Redesigning a minibinder against a bacterial phosphoribosyltransferase domain

The target is a bacterial protein containing a phosphoribosyltransferase domain. Its binding site combines exposed strand edges with neighboring helices and loops.

Target sequence: MTLVPVPRSAPLPDGALWPARVIADLLVEGGFGADVLPCLERVVAVPKSASSPASERPLWHRHYETIAANVDLLQPAQITLVDDVLTMGRTSYACAQRLHEAFPNAEIRVFAVIRTQGFIPDVVDIVDPSVGTITGYPSGKTMRDP

Starting binder, 63 residues: MKKYTYFFLKDLSAKTKEDYSKKLKEFDKFVEEANKNKEKAPELLKKFYKKFKKSFKFFAKFQ

The predicted pose of the binder on its target:
Amino acid sequence: MTLVPVPRSAPLPDGALWPARVIADLLVEGGFGADVLPCLERVVAVPKSASSPASERPLWHRHYETIAANVDLLQPAQITLVDDVLTMGRTSYACAQRLHEAFPNAEIRVFAVIRTQGFIPDVVDIVDPSVGTITGYPSGKTMRDP
Amino acid sequence: MKKYTYFFLKDLSAKTKEDYSKKLKEFDKFVEEANKNKEKAPELLKKFYKKFKKSFKFFAKFQ
Repeated sequence: MTLVPVPRSAPLPDGALWPARVIADLLVEGGFGADVLPCLERVVAVPKSASSPASERPLWHRHYETIAANVDLLQPAQITLVDDVLTMGRTSYACAQRLHEAFPNAEIRVFAVIRTQGFIPDVVDIVDPSVGTITGYPSGKTMRDP
Repeated sequence: MKKYTYFFLKDLSAKTKEDYSKKLKEFDKFVEEANKNKEKAPELLKKFYKKFKKSFKFFAKFQ
């Protein structure tokens, strides 16, 4: 199991906090992954999804355009994308598409510590933990089920 | 159209913008502490594992 942290919404300055990497390192230390492969890089900043109004959130194509995969000789068979906060999964979907291109034979799944849609009061807390699917569409939208 | 399996540990909900921001800030502080205090990693790992034990069953499927 290779863990790939989702990049931040902006390029990573030297020494800056990378929350998804911190979480991935904790998971490996706990025996929930073999290694961390930090092969994804945000090269152009986008608005933060968790703290932005829905109308300002980029579609998955924009995340795809602004994230690069830095590939080497590793050929992981099983990849789990790791993120701290997931909203509609647009970033995670774009990362998965980049990883599929880099590693065509890899099985790719997504993990987030927190799922949210902002402060939408009618979102019911689903019993933790929960499993679902993220679907990406040519329109640039994603859907979570749940 | 492609699909990916995802899973998460906590669904964040809040009735107000203030309460939502407070909950996110509390999580951000945990991540910052974990980043700064690598020598405390065993203690932080115990807290993380205890809180999210059920989610880690899904990681075992990739062995």

The binder's first strand pairs with the target backbone around Val110 on one side and Ser130 to Gly136 on the other. A short second strand follows, then two helices. All structures and outcomes here come from computation, and none has been measured in the laboratory. Each variant makes swaps in the parent sequence, meaning the best binder so far, and only an improvement is carried forward.

Does F27Y/A41G/F58Y help or hurt? Prediction: It helps. In the binder's first helix, Tyr27 keeps a ring against target Asp84 and Val85 and adds a hydrogen bond to Asp84, which phenylalanine's side chain cannot offer. In the second helix, Gly41 grazes target Leu17, and the ring at 58 moves from target Val131 to Pro129. The new bond is a plausible cause, though no swap is isolated. All three enter the parent sequence.

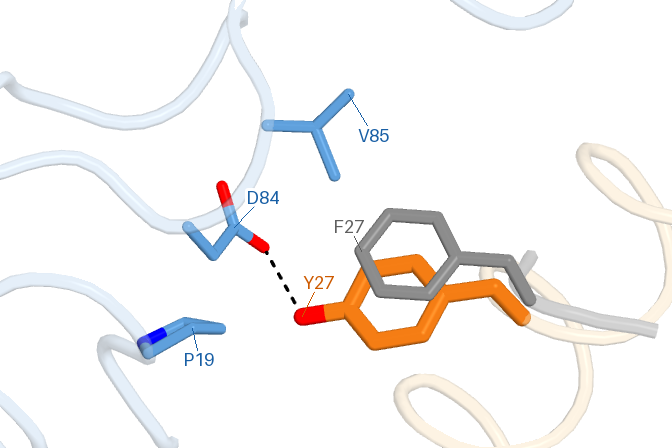
F27Y, with the old binder laid onto the new pose, shows the old side chain in gray, the new in orange, and target Pro19, Asp84 and Val85 in blue. Here and below, any dashes link polar atoms that lie close in one sampled model; the discussion ignores those that don't recur across predictions.

If S55L were made, would binding to the target suffer? Prediction: No, binding would improve. Ser55 in the binder's second helix has no lasting target contact, while leucine brushes target Pro129. Nearby, binder Phe52 gains contact with target Ile114. Leucine favors helices more than serine does, so it may help by steadying this segment. The swap is kept.

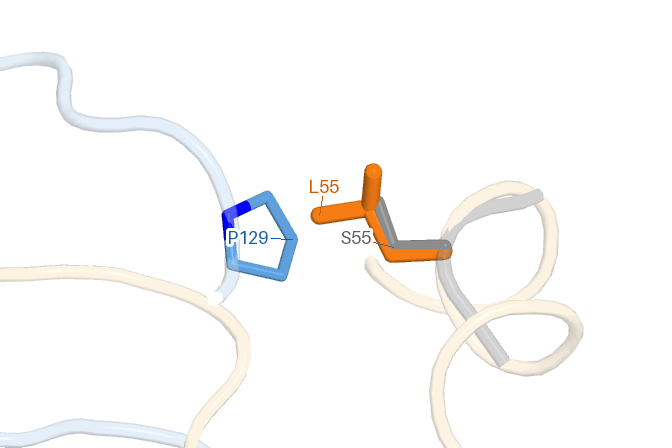
S55L is shown beside target Pro129.

Does T5S/Q63N sacrifice binding strength? Prediction: No, strength is preserved. Binder position 5 bonds to target Val110 through its backbone, which serine does equally well. At the binder's tail, Asn63 stays against target Met1 and adds a hydrogen bond to Thr80, with no evident net benefit. The parent sequence stands.

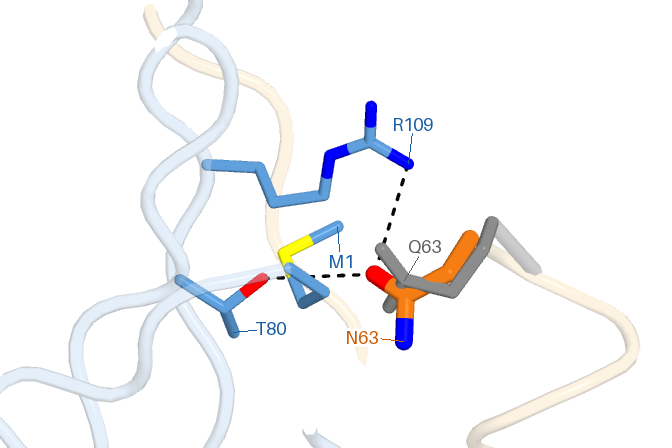
Q63N is shown with target Met1, Thr80 and Arg109.

After K2H/F62W, does the binder hold the target more or less avidly? Prediction: Less avidly, it seems. In the binder's first strand, His2 remains beside target Tyr93 but lacks lysine's hydrogen bond to His100. In the second helix, the bulkier Trp62 leaves target Pro129, Ser130 and Val131 for Thr80 and Arg109. Either change could be responsible.

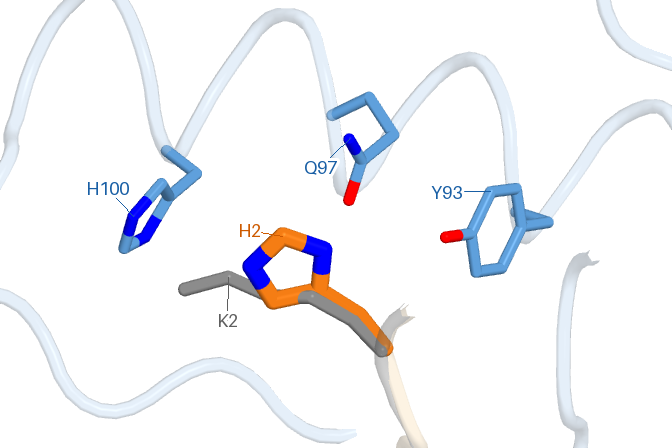
K2H is shown with target Tyr93, Gln97 and His100.

Is L9V/A60P likely to strengthen binding? Prediction: No, it probably weakens it. Between the binder's strands, Val9 retains leucine's nonpolar partners but loses a backbone hydrogen bond to target Ala112. Binder Pro60 gives up alanine's contact with target Phe32, and proline tends to distort a helix, so both swaps are suspect.

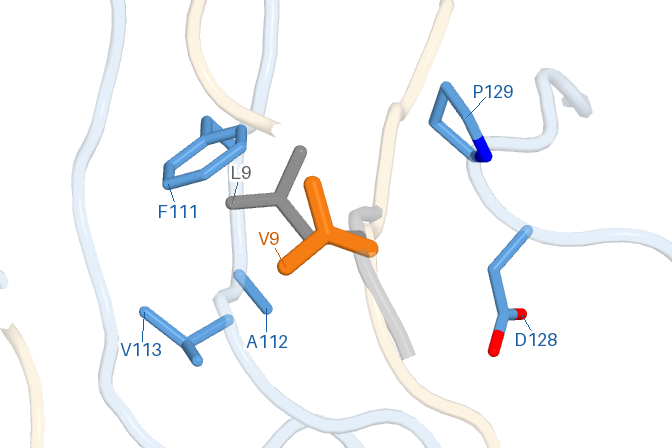
L9V is shown near target Phe111, Ala112, Val113 and Pro129.

Does Y6L/A60K help or hurt? Prediction: It hurts badly. Tyr6, in the binder's first strand, nestles among target Leu86, Val110 and Ile134 while hydrogen bonding to Arg115 and the backbone of Pro146. Leucine preserves much of the nonpolar contact but makes neither bond. Binder Lys60 still meets target Phe32, so the missing tyrosine is the likelier cause, though it is not tested alone.

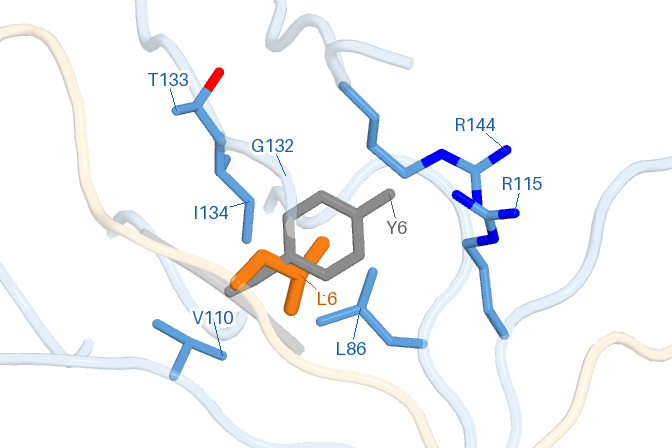
Y6L is shown among target Leu86, Val110, Arg115 and Ile134.

If Y4F/L9I/A34D were made, would binding suffer? Prediction: Yes, severely. Binder Phe4 lacks the hydroxyl that bonds to target Gln97. Binder Ile9 loses side-chain contact with target Val113 and Pro129, along with the backbone bond to Ala112, perhaps because it branches closer to the backbone. In the first helix, Asp34 puts a charge against nonpolar target Leu17. These possible costs cannot be separated here.

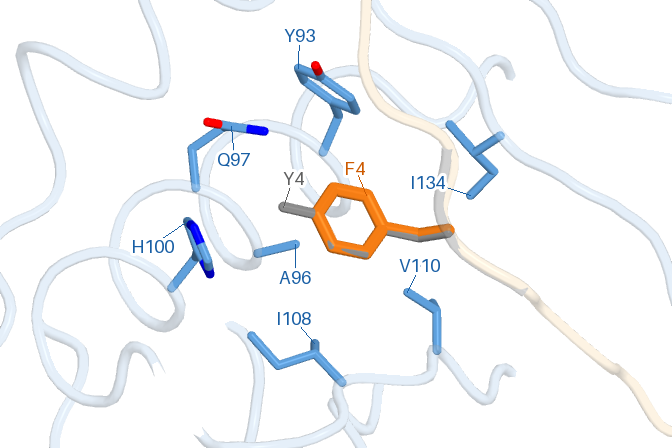
Y4F is shown with target Tyr93, Ala96, Gln97 and Ile108.

Does K2A/L9M sacrifice binding strength? Prediction: Yes, a great deal of it. Binder Ala2 loses the hydrogen bond to target His100, as histidine did. Binder Met9 keeps all of leucine's partners, although its more flexible chain may be costlier to hold in place. The contacts do not readily explain so large a drop.

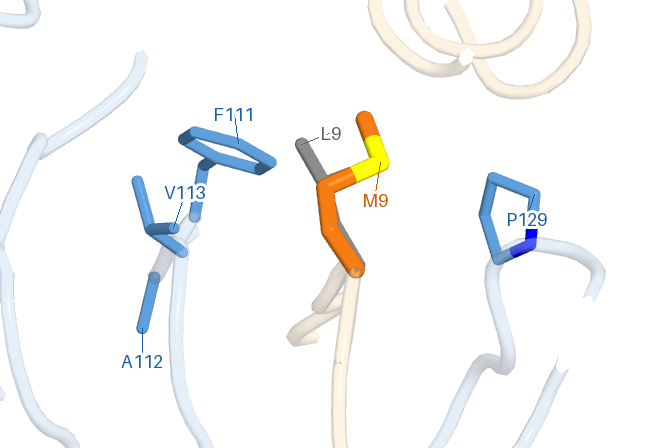
L9M is shown with target Phe111, Ala112, Val113 and Pro129.

After K17F/Y58V, does the binder bind more or less avidly? Prediction: Far less avidly, it seems. In the binder's first helix, Phe17 meets target Phe119 just as lysine does. In the second, Val58 no longer reaches target Pro129. That lost contact and valine's poor fit to helices could matter, but K17F may share the blame.

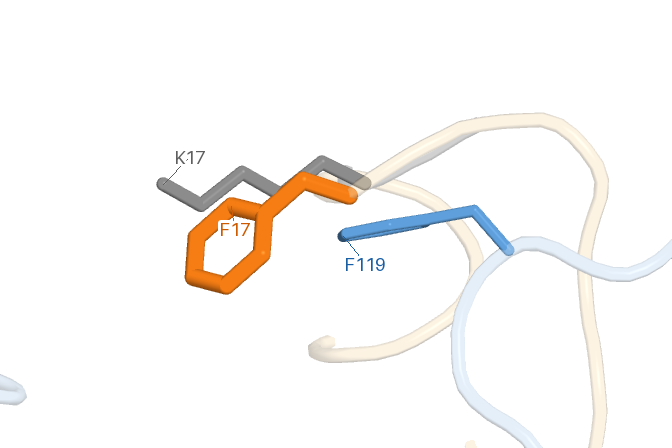
K17F is shown beside target Phe119.

Is F59L likely to strengthen binding? Prediction: No, it probably weakens it. From the binder's second helix, Phe59 fills a largely nonpolar pocket lined by target Leu3, Leu27, Phe32, Thr80 and Phe111. Leucine reaches only the phenylalanines. Because this swap comes alone, it suggests that the pocket needs a side chain that is large as well as hydrophobic.

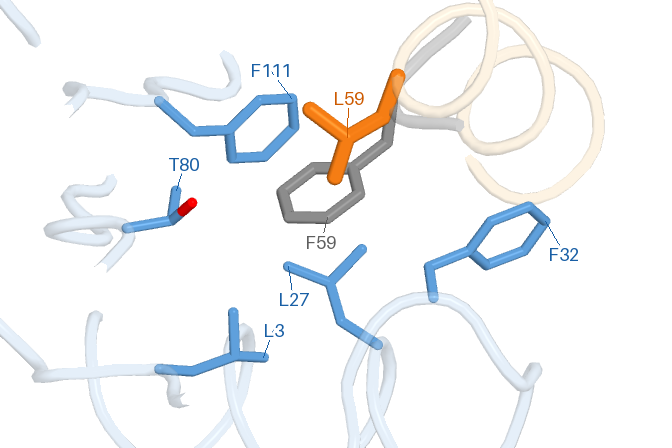
F59L is shown among target Leu3, Leu27, Phe32, Thr80 and Phe111.

Does Y4I/F7L help or hurt? Prediction: Neither. Both first-strand positions retain their backbone pairing. Binder Ile4 still lies against target Tyr93 and Ala96, and binder Leu7 against target Phe111 and Val131. The hydrogen bond to target Gln97 disappears, so its loss alone is unlikely to explain the Y4F/L9I/A34D result. The parent sequence is unchanged.

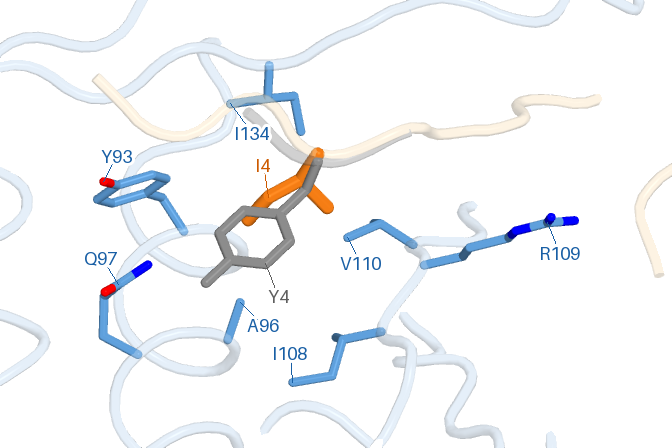
Y4I is shown with target Tyr93, Ala96, Gln97 and Arg109.

If F7L were made alone, would binding suffer? Prediction: No, it would hold steady. Binder Leu7 gives up side-chain contact with target Thr80, Val110 and Val131, keeps Phe111 and gains Ser130. With the backbone bonds intact, a smaller hydrophobic residue appears sufficient. The swap is not adopted here.

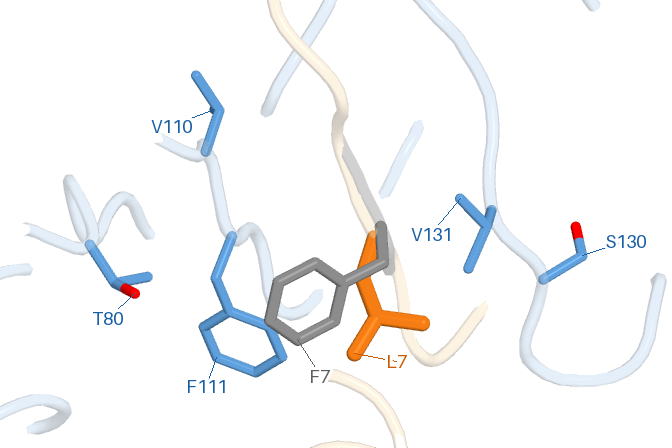
F7L is shown with target Thr80, Val110, Phe111, Ser130 and Val131.

Does L9M/L45F sacrifice binding strength? Prediction: Yes, strength falls sharply. Binder Met9 again keeps leucine's partners, and Phe45 in the second helix still meets target Leu17, Pro19 and Val22. However, binder Tyr49 loses target Pro19 and Val22, so the larger ring may crowd its neighbor. Both variants containing L9M fare very poorly, which also casts suspicion on methionine.

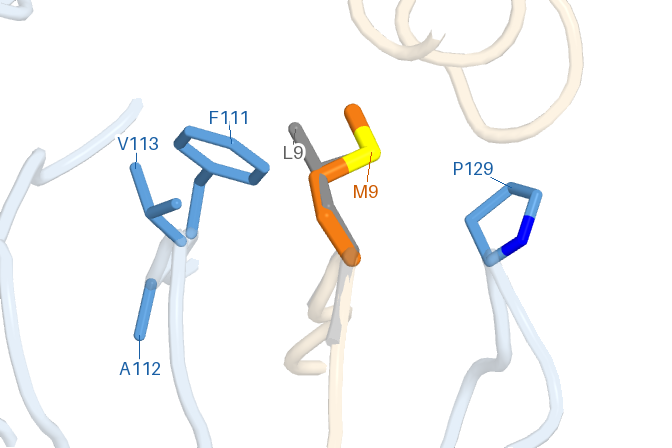
L9M is shown near target Phe111, Ala112, Val113 and Pro129.

After L12I/F52L, does the binder bind more or less avidly? Prediction: Much less avidly, it seems. In the binder's second strand, Ile12 trades target Thr116 for Ile114 and adds a backbone bond to Gln117. In the second helix, Phe52 covers target Val113 and Ile114, whereas leucine only skims Val113. Uncovering this hydrophobic patch is a reasonable explanation, though neither swap is isolated.

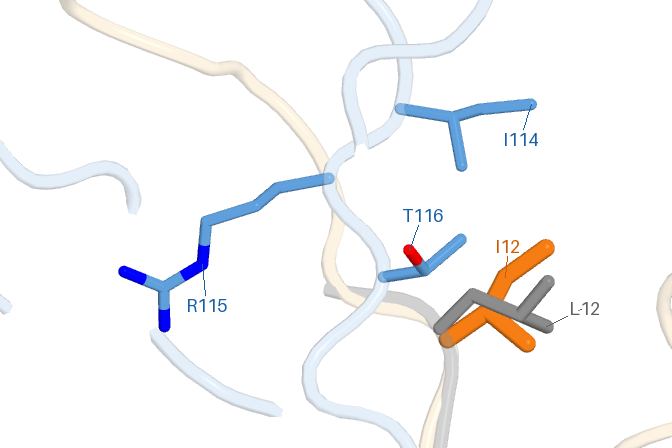
L12I is shown with target Ile114, Arg115 and Thr116.

Is K10F/E32R/L55M likely to strengthen binding? Prediction: No, it probably weakens it greatly. Binder Phe10 preserves the second strand's pairing and adds contact with target Ile114. In the first helix, Arg32 removes glutamate's salt bridge to target Lys48 and may be repelled by that positive charge. Binder Met55 loses the light touch on target Pro129. The charge reversal is the clearest suspect among the three.

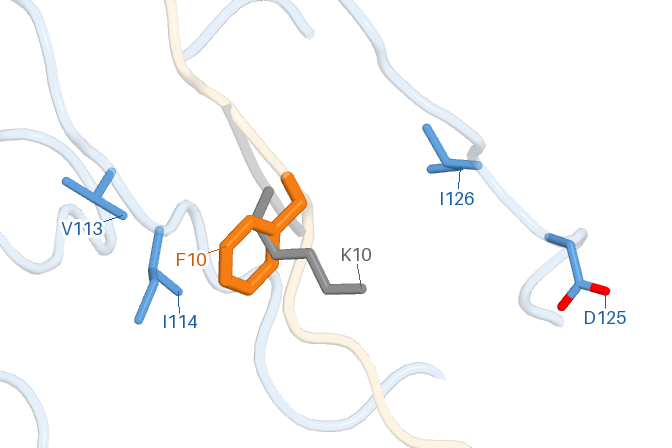
K10F is shown with target Val113, Ile114, Asp125 and Ile126.

Does A14Q/K46Y help or hurt? Prediction: It hurts. Gln14, in a binder loop, gains a backbone bond to target Ile120. In the second helix, Tyr46 stays against target Leu26 but replaces lysine's salt bridge to Glu29 with a hydrogen bond. Losing the charge pair may outweigh the gain in the loop.

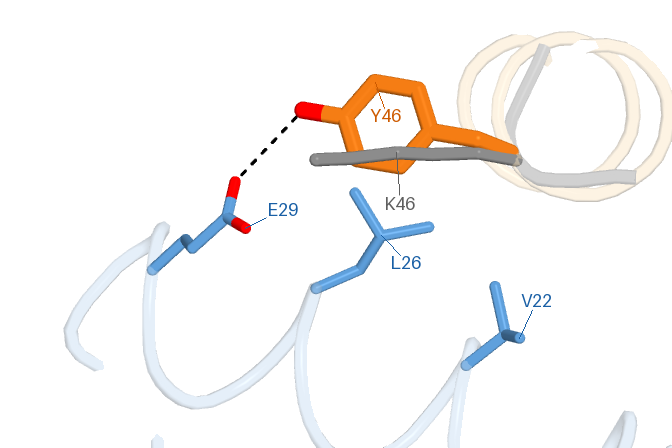
K46Y is shown with target Val22, Leu26 and Glu29.

If F7L/Y20Q were made, would binding suffer? Prediction: No, binding would actually improve. Binder Leu7 makes the same contacts as when swapped alone. In the first helix, Tyr20 hydrogen bonds to target Thr116 and the Gly118 backbone, whereas glutamine bonds to the Gln117 backbone and lies against Thr116 and Phe119. Since F7L alone is neutral, Y20Q probably supplies the gain, perhaps because a flexible amide fits this stretch better. Both swaps join the parent sequence.

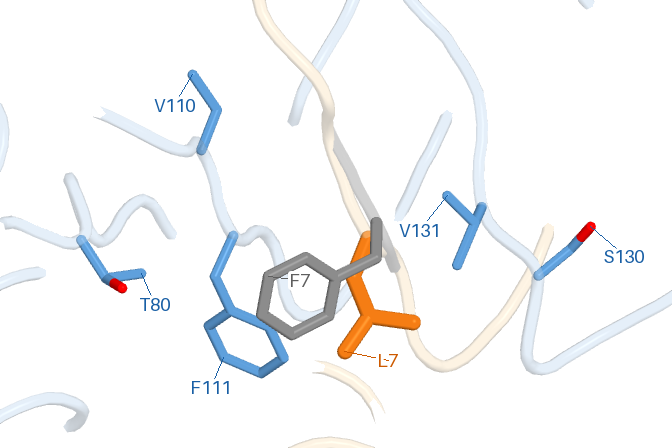
F7L is shown among target Thr80, Val110, Phe111, Ser130 and Val131.

Does D11N/T16S sacrifice binding strength? Prediction: No, strength improves. In the binder's second strand, Asn11 exchanges a salt bridge with target Arg115 for hydrogen bonds to Arg115 and Gln117, and also contacts Ile126. A neutral amide can both donate and accept hydrogen bonds, and may sit more comfortably near target Asp128. Binder loop position 16 only grazes target Phe119 before and after, making D11N the likelier contributor. Both swaps are kept.

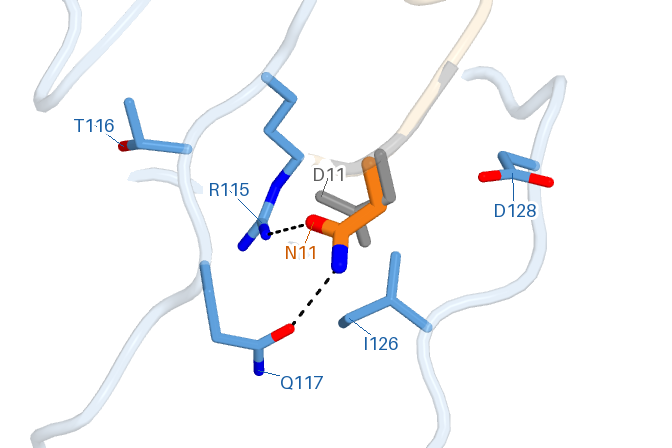
D11N is shown with target Arg115, Gln117, Ile126 and Asp128.

After L9V/N11D/Q63N, does the binder bind more or less avidly? Prediction: Less avidly, it seems. Binder Val9 keeps leucine's contacts this time. Binder Asp11 recovers the salt bridge to target Arg115 but loses Gln117, Ile126 and Asp128, while binder Phe8 also loses target Ile126, Asp128 and Pro146. At the tail, Asn63 drops glutamine's bond to the target Phe32 backbone. This fits a preference for asparagine at 11 without proving it, and the parent sequence stands.

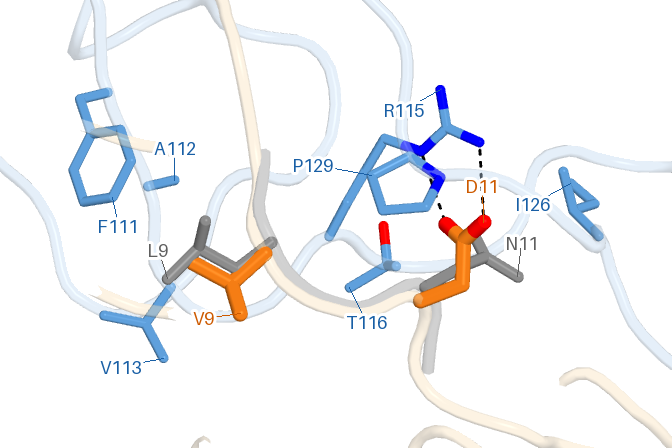
L9V/N11D is shown with target Phe111, Val113, Arg115 and Ile126.

The best design carries F7L/D11N/T16S/Y20Q/F27Y/A41G/S55L/F58Y. It is predicted to bind far better than the start, and its interface is modelled with confidence.

Final binder: MKKYTYLFLKNLSAKSKEDQSKKLKEYDKFVEEANKNKEKGPELLKKFYKKFKKLFKYFAKFQ

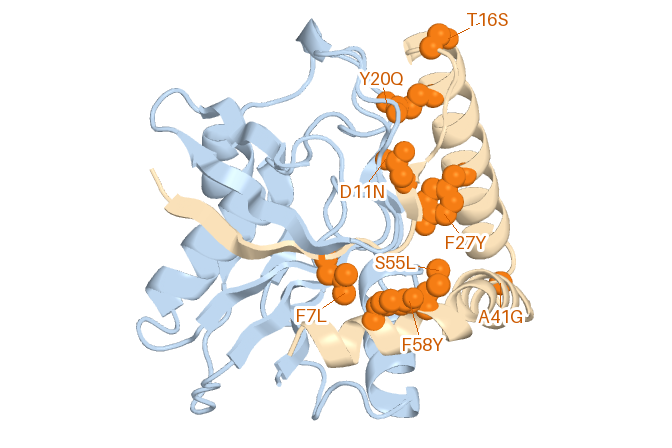
The whole final complex shows the target in pale blue and the binder in pale orange, with side chains that differ from the start as orange spheres.

The predictions favor a binder whose strands pair with the target backbone while its second helix covers the nonpolar surface alongside. Along the binder's strands, they favor Tyr6 for its ring and hydroxyl, leucine at 9 against target Phe111 and Val113, and a neutral amide at 11. Binder positions 4 and 7 accept smaller hydrophobic residues, and 5 accepts serine. In the binder's first helix, the preferred partners are polar: Gln20 for the target Gln117 backbone, Tyr27 for target Asp84, and Glu32 for target Lys48. The second helix does best with leucine at 55 and aromatic rings at 52, 58 and 59.

The predictions argue against shrinking those rings, most directly at 59. With less certainty, because the swaps come in groups, they also discourage replacing binder Tyr6 or Leu9, removing the lysines at 2 and 46, reversing the charge at 32, enlarging 45 or 62, and putting proline in the second helix.